Remodelling a nanobody interface with alpha-ketoglutarate decarboxylase

The target was alpha-ketoglutarate decarboxylase from Streptomyces, in a sequence that may represent a single domain. The binding site lay across several beta strands and their adjoining loops.

Target sequence: MKGYNVKGGRVVFDIGDSAAELVSATPAAGWQMQVWTQPTWIRVTFTQDGHEVSVFCTWNGHPPMVQFDER

Starting nanobody sequence: EVQLVESGGGLVQAGGSLRLFCAASGFTSSIYISAWLRQAPGKRREWVATIALDGSTRYADSVKDRFTISRDNAKNTVSLQMNSLKPEDTAIYFCARFVIDLDDGLPIERVYWGQGTQVTVSS

Predicted complex (target, then binder):
């Protein structure tokens, strides 16, 4: 399992060789959270006061890899 | 206009080395991974190596410890150093960029491919 702390929360993935699962996602106090789960990707986005912090895990045609975006 | 252009392919003897390069241009997204895949005659395209934005890498078992993926952000290039080449490494090698696209308000992963470069390993 791999945990990621970001501004706005924490995300834990179970990262396999060819796919991943979302184990948990926990927003920090005052942050809202949205989760998308699709066959080849997962997105978790934390928002507060117009700030968005997103964690992506994707594996369409490649092993699972995690990316971050903050706005 | 987005473009990926591979170079560095060729004919090499078994046990030899080659370095492939992939030049990227026209991309505006900041969320992506870079990868090399390959396709041998009559086989499905197979994943070879990836490099994420944070520099972390993963390799297929068949190439681990022989191939090294690296990225030069200043030149917007990705390379694949291939050592100890075997005849089974013979394939067309494709550079790919897996981009997170938020254009429709939903994250989708889009794949962009180069045209490929041939690597032939003779015994």

On the target, the strands presented W41, R43, F56, T58, M65, Q67 and D69, beside a loop running from N60 to P64. The nanobody's CDR3 covered target W41, F56 and the start of that loop, while CDR1 lay against F56, M65, Q67 and D69. Binder W47, in the framework, and R58, in CDR2, met the loop around target P63.

Residues are numbered sequentially along each chain, not by an antibody scheme. Every structure and outcome reflects a model's prediction of the interface, and none was measured in a laboratory. Each design was made from, and compared with, the best one so far, called the template.

1. F98N, in CDR3, was predicted to weaken binding. The binder's phenylalanine had rested against G61 and H62 in the target loop. With asparagine there, the model could not place the nanobody reliably, so no new contacts could be assigned. A small polar amide was probably a poor replacement for the broad, flat ring.

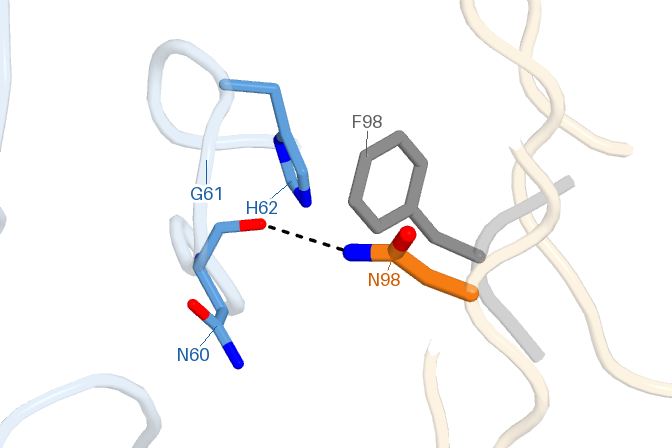
F98N is shown with target N60, G61 and H62, with the old side chain gray, the new one orange and target residues blue. Each close-up shows one of several predicted models, with close polar atoms joined by dashes; the text follows the consensus of the predictions, so the two can differ.

2. With F98S, predicted affinity fell. This substitution also removed the ring from target G61 and H62, and again no dependable binding arrangement emerged. The agreement between serine and asparagine suggested that the cost lay in losing the phenyl surface, whichever small polar group replaced it.

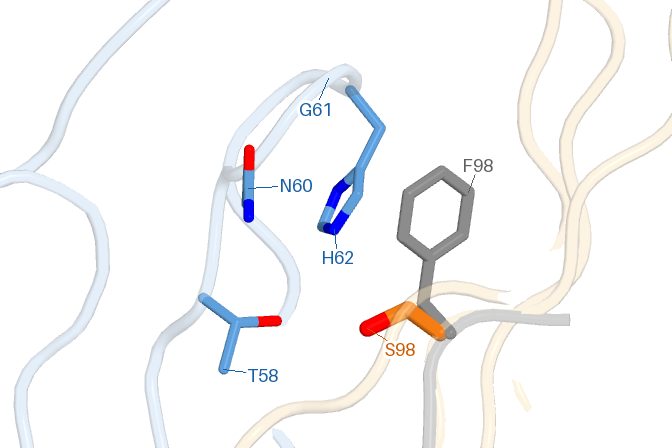
F98S is shown beside target T58, N60, G61 and H62.

3. I33V, in CDR1, was predicted to be tolerated, with no clear gain, and was not adopted. Isoleucine had contacted target M65 and Q67, whereas valine lay against H62 and Q67. Both side chains are nonpolar and beta-branched, and the shorter one appeared to trade one neighbour for another at little cost.

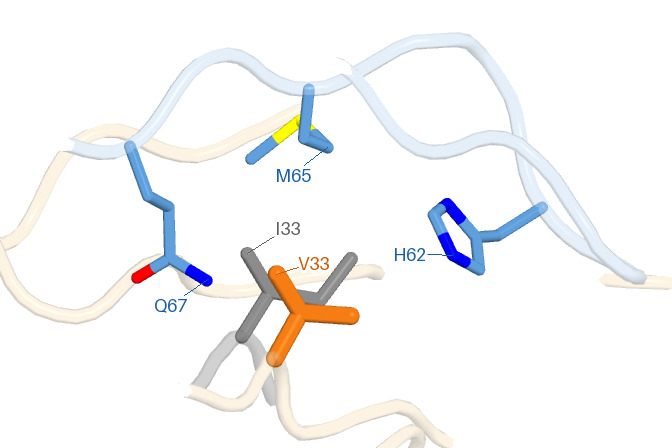
I33V is shown with target H62, M65 and Q67.

4. Y32S left predicted affinity about the same, and the template stood. This CDR1 tyrosine had formed a backbone hydrogen bond to target Q67, which serine only grazed. The aromatic ring had made no steady contact of its own, which may explain why it was dispensable.

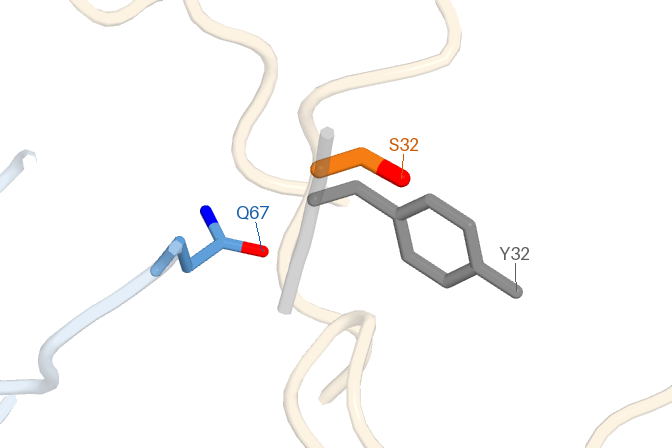
Y32S is shown next to target Q67.

5. The predicted effect of I31H + L53Q + G105K + E109H was negative. In the template, binder I31 lay against target F56 and D69, and binder E109 formed hydrogen bonds to target T58, H62 and the N60 backbone. Binder L53 and G105 only brushed the target. The new complex was too uncertain to interpret. Loss of the I31 or E109 interactions was a plausible cause, but no substitution could be singled out.

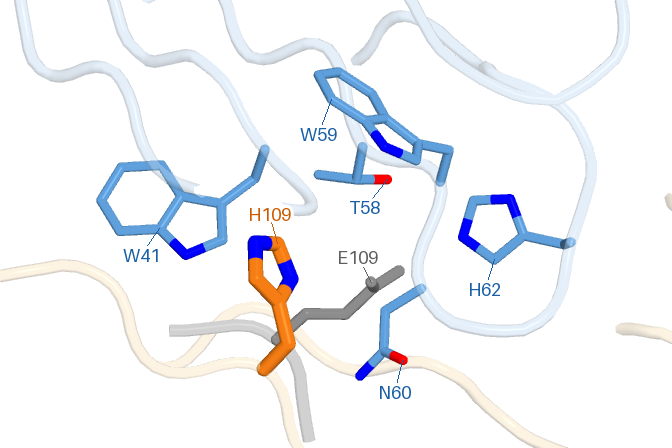
E109H is shown among target W41, T58, W59, N60 and H62.

6. R58Y + F98Q + G105Q + P107I was predicted to be severely damaging. Binder R58 had contacted target P63 and M65 and formed a hydrogen bond to the P64 backbone. Binder P107 had nestled against target W41, R43 and F56, with binder G105 just reaching R43. The F98 ring was removed as well, and the model found no convincing placement. Disturbing several parts of the interface at once probably accounted for the size of the loss.

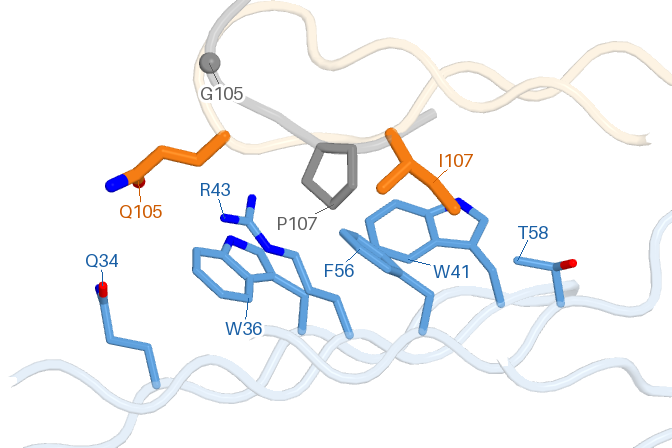
P107I and G105Q are shown with target Q34, W36, W41, R43, F56 and T58.

7. A52Y, in CDR2, made the nanobody far less likely to bind, by the model. Alanine had made only glancing contact with target M65 and Q67. The tyrosine design gave no trustworthy structure, so a clash could only be inferred: its long, rigid ring may have exceeded the space beside this strand.

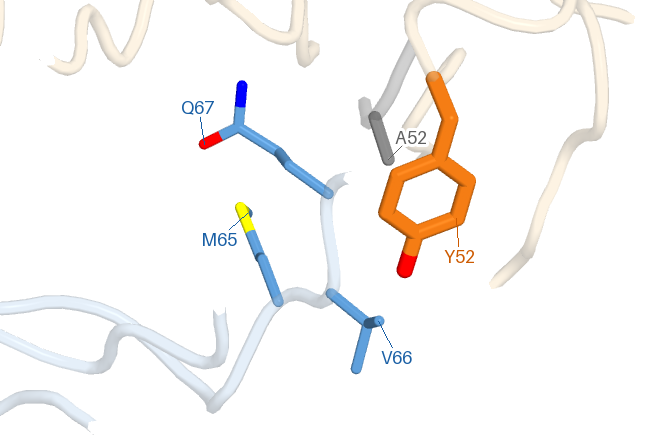
A52Y is shown with target M65, V66 and Q67.

8. Predicted affinity rose with A52I, and this design became the template. Isoleucine settled against target M65 and Q67, which alanine had scarcely reached. Elsewhere, binder L106 gained packing against target W41, and binder E109 against H62. Binder Y32 lost its hydrogen bond to target Q67, while binder I33 and W47 drew away from Q67 and H62, respectively. A medium-sized aliphatic group apparently filled a gap that tyrosine did not fit, and it suited the nonpolar methionine opposite.

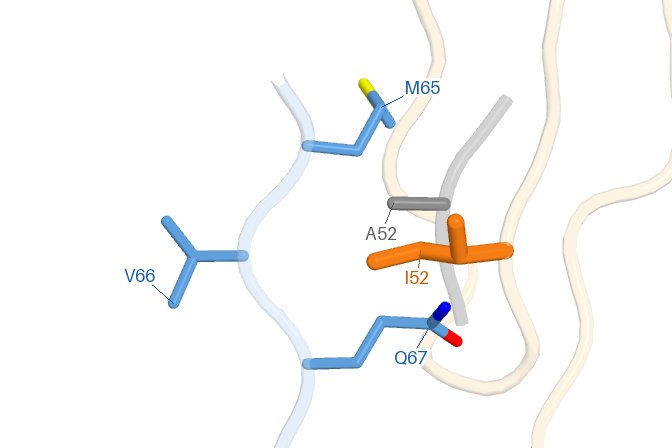
A52I is shown with target M65, V66 and Q67.

9. R110K had an essentially neutral predicted effect and was not kept. Neither arginine nor lysine at this CDR3 position made a persistent contact with the target. The exchange also preserved the positive charge, so there was little reason for the interface to respond.

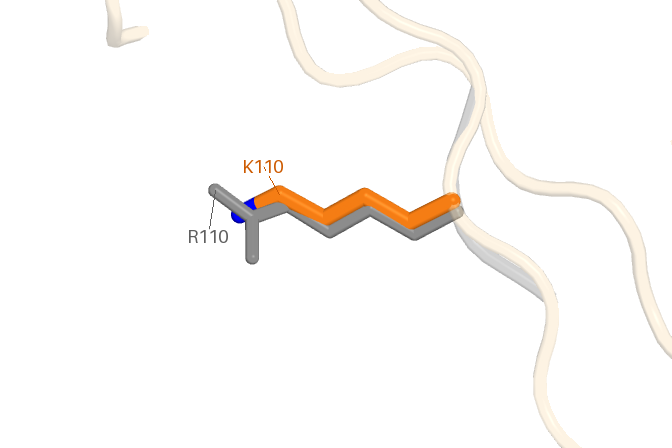
R110K is shown with no target residue close enough to draw.

10. S30H + I31K + I33D + F98N was predicted to weaken binding greatly. Binder S30 had no regular partner, but I31 had contacted target F56, Q67 and D69, I33 had met target H62 and M65, and F98 had covered target G61 and H62. The design could not be positioned with confidence. F98N had already been unfavorable alone, and placing charges at nonpolar CDR1 contact positions may have added to the penalty.

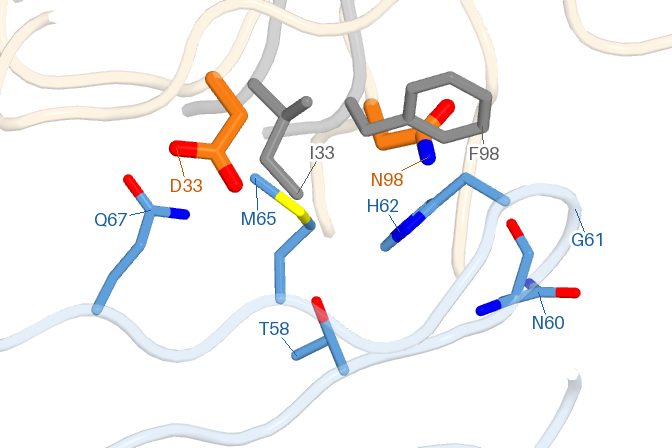
I33D and F98N are shown laid onto the earlier design's pose, with target T58, N60, G61, H62, M65 and Q67.

11. E109Q lowered predicted affinity. The CDR3 glutamate had formed hydrogen bonds to target T58, H62 and the N60 backbone, whereas glutamine merely rested against T58. Binder W47 regained target H62 and binder L53 gained a backbone hydrogen bond to target Q67, although binder I31 lost its contact with Q67. Because glutamate and glutamine are nearly the same size, the loss pointed to the carboxylate, whose charged oxygens can accept hydrogen bonds from several donors.

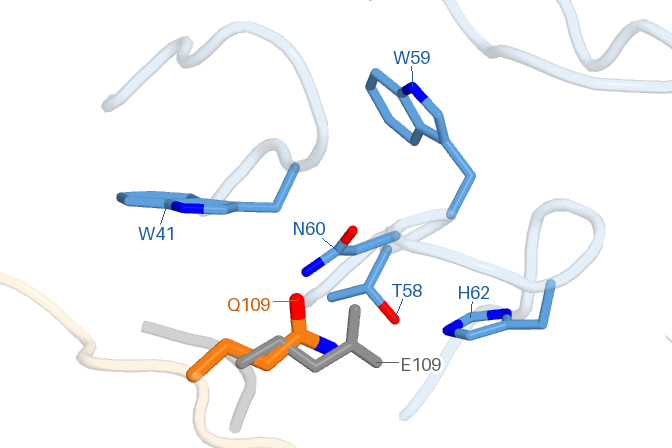
E109Q is shown among target W41, T58, W59, N60 and H62.

12. L53H made no appreciable difference to predicted binding, so the template was retained. Leucine and histidine alike only skimmed target Q67. Although it adjoined binder I52, this CDR2 side chain seemed too peripheral for its polarity to matter much.

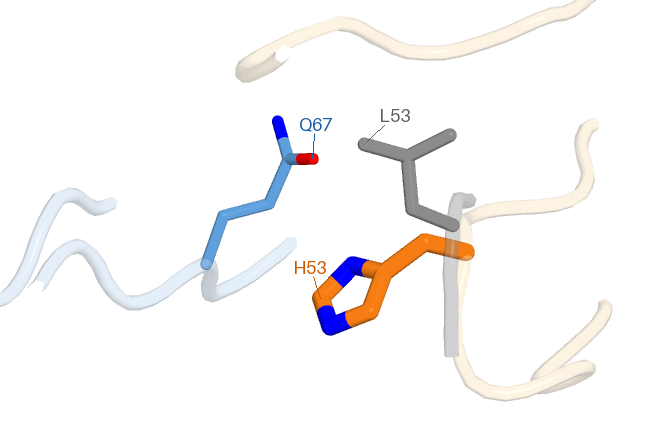
L53H is shown next to target Q67.

13. For S30N + Y32F + L102I + L106K, the predicted effect was negative. In CDR1, N30 and F32 only brushed target D69 and Q67, respectively. In CDR3, I102 kept the contact with target F56. The clearest change was at binder position 106, where leucine had lain against target W36 and W41 and lysine found no lasting partner. Uncovering the tryptophans was a reasonable explanation, although L106K was not tested alone.

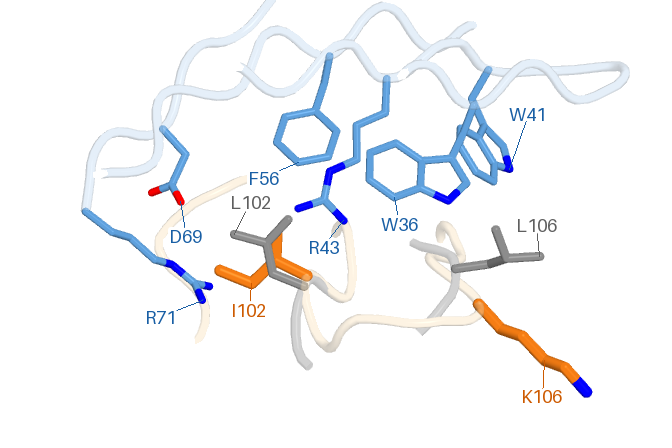
L102I and L106K are shown with target W36, W41, R43, F56, D69 and R71.

14. I100Y was predicted to strengthen binding and joined A52I in the template. The CDR3 isoleucine had contacted target F56 and T58, and tyrosine kept both while extending to W41. Binder Y32 recovered its backbone hydrogen bond to target Q67, and binder W47 and T50 engaged target H62 and M65, respectively. In exchange, binder I31 lost target Q67, I33 lost H62, and F98 lost G61. The larger ring probably complemented the aromatic patch, though the wider adjustments may also have contributed.

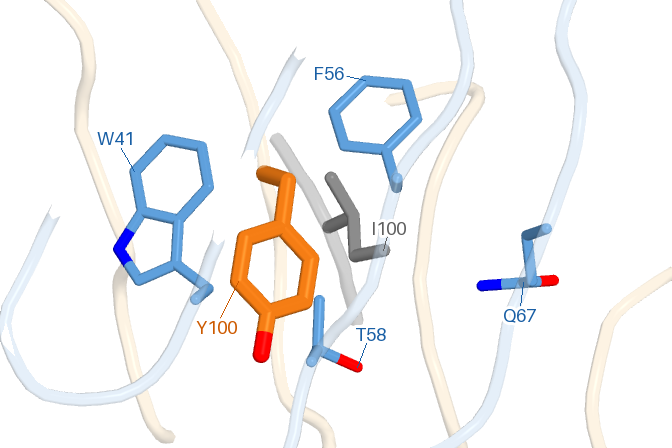
I100Y is shown with target W41, F56, T58 and Q67.

15. I33V + T50S + L53M + Y100N was predicted to be advantageous, and all four substitutions entered the template. Binder V33 contacted target H62 instead of M65, S50 loosened its contact with M65, and M53 preserved a backbone hydrogen bond to target Q67. Binder N100 kept target F56 but gave up W41 and T58. Binder I31 and P107 gained target Q67 and R43, respectively, while binder L102 lost W36 and R43, and E109 lost its packing against N60. These contacts did not readily explain the improvement, and no single substitution could be credited. Tyrosine at position 100 was evidently dispensable in this combination.

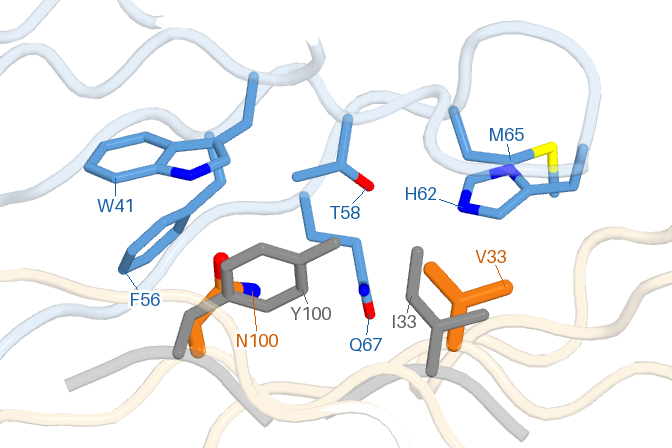
Y100N and I33V are shown with target W41, F56, T58, H62, M65 and Q67.

16. With F98W, the nanobody was less likely to bind, by the model. Phenylalanine in this template lay against target N60 and H62. Tryptophan kept both, added G61 and formed a hydrogen bond to the N60 backbone, so the contacts alone did not account for the decline. Together with the asparagine and serine designs, the result suggested that phenylalanine's size and shape suited this loop particularly well.

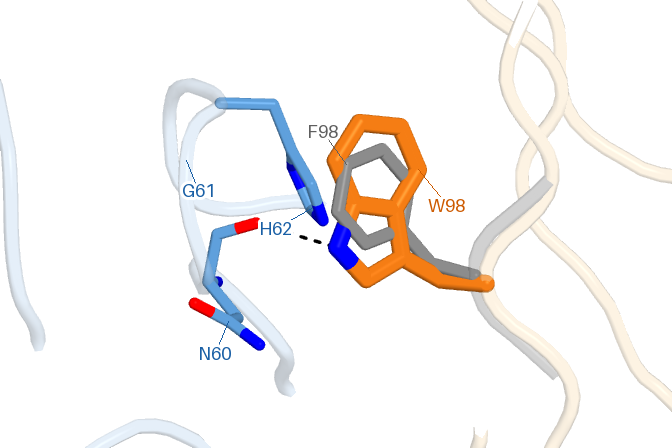
F98W is shown beside target N60, G61 and H62.

17. Predicted affinity fell sharply with P107T. The CDR3 proline had fitted against target W36, W41 and R43, whereas threonine touched W41 and formed a hydrogen bond to R43. Further hydrogen bonds linked the binder G105 backbone to target R43 and binder E109 to target T40, and binder F98 regained G61. However, binder M53 lost its bond to target Q67, and N100 left target F56. The added polar contacts apparently could not replace a ring that both stacks well against tryptophan and restrains the loop backbone.

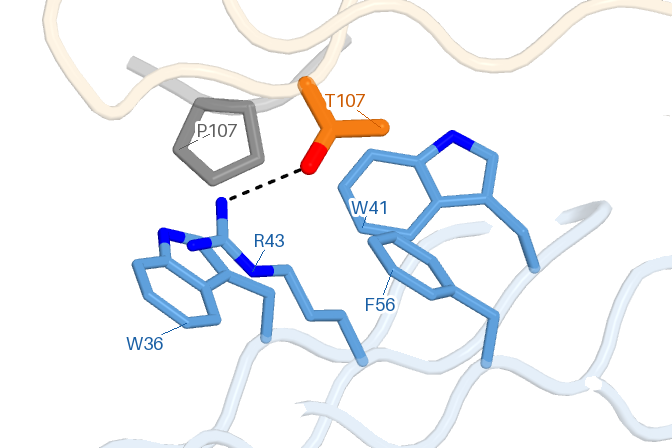
P107T is shown with target W36, W41, R43 and F56.

18. S50T, a return to the starting residue in CDR2, was predicted to be tolerated without benefit, and serine was kept. Serine had been at the margin of target H62 and M65, and threonine restored a firmer contact with M65. Its extra methyl group seemed to contribute little.

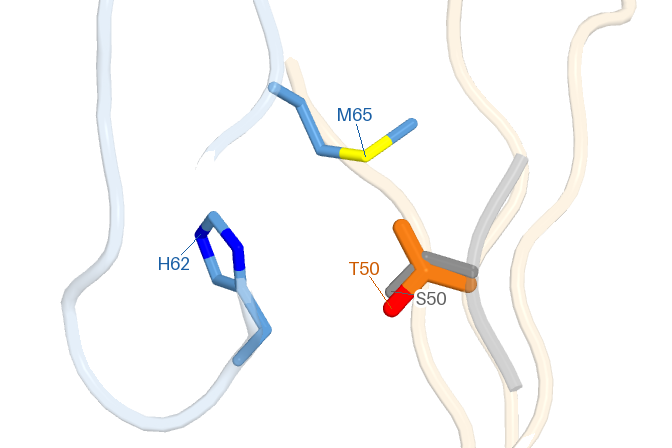
S50T is shown with target H62 and M65.

The best design overall was design 15, which differed from the starting nanobody by I33V + T50S + A52I + L53M + I100N. Its predicted binding was far stronger than that of the start, and its interface was modelled with confidence.

Final nanobody sequence: EVQLVESGGGLVQAGGSLRLFCAASGFTSSIYVSAWLRQAPGKRREWVASIIMDGSTRYADSVKDRFTISRDNAKNTVSLQMNSLKPEDTAIYFCARFVNDLDDGLPIERVYWGQGTQVTVSS

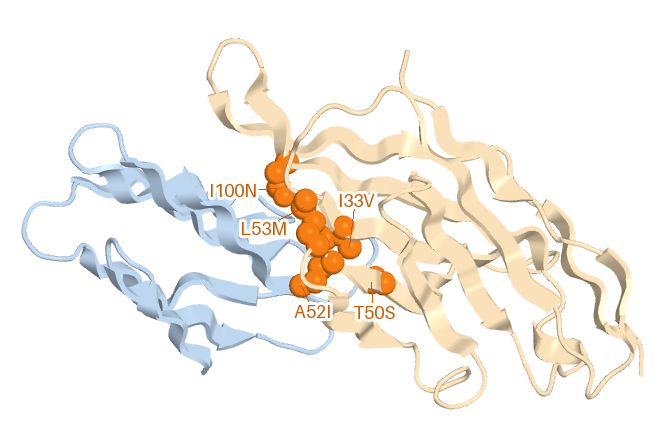
The whole final complex is shown with the target pale blue, the binder pale orange and the side chains that differ from the start as orange spheres.

For this target, the predictions favored closely fitting nonpolar side chains together with a well-placed acid. The clearest preferences on the binder were isoleucine at 52 against target M65 and Q67, phenylalanine at 98 against target N60 and H62, and proline at 107 against target W36, W41 and R43. Glutamate was preferred to glutamine at 109, where in the final model it lay against target W41 and formed a hydrogen bond to N60. Binder I31, R58 and L106 also seemed worth preserving, although they were changed only in combinations, and binder W47 contacted the target loop but was never varied.

The predictions allowed more freedom at binder positions 32, 53 and 110, and accepted conservative exchanges at 33 and 50. Position 100 stayed against target F56, and favored designs carried either tyrosine or, alongside other substitutions, asparagine. The model disfavored tyrosine at 52, small polar residues or tryptophan at 98, loss of the proline ring at 107 and loss of the carboxylate at 109. Less certainly, it also disfavored charged side chains at binder positions 31, 33 and 106, where nonpolar groups had covered the target's aromatic and methionine surfaces.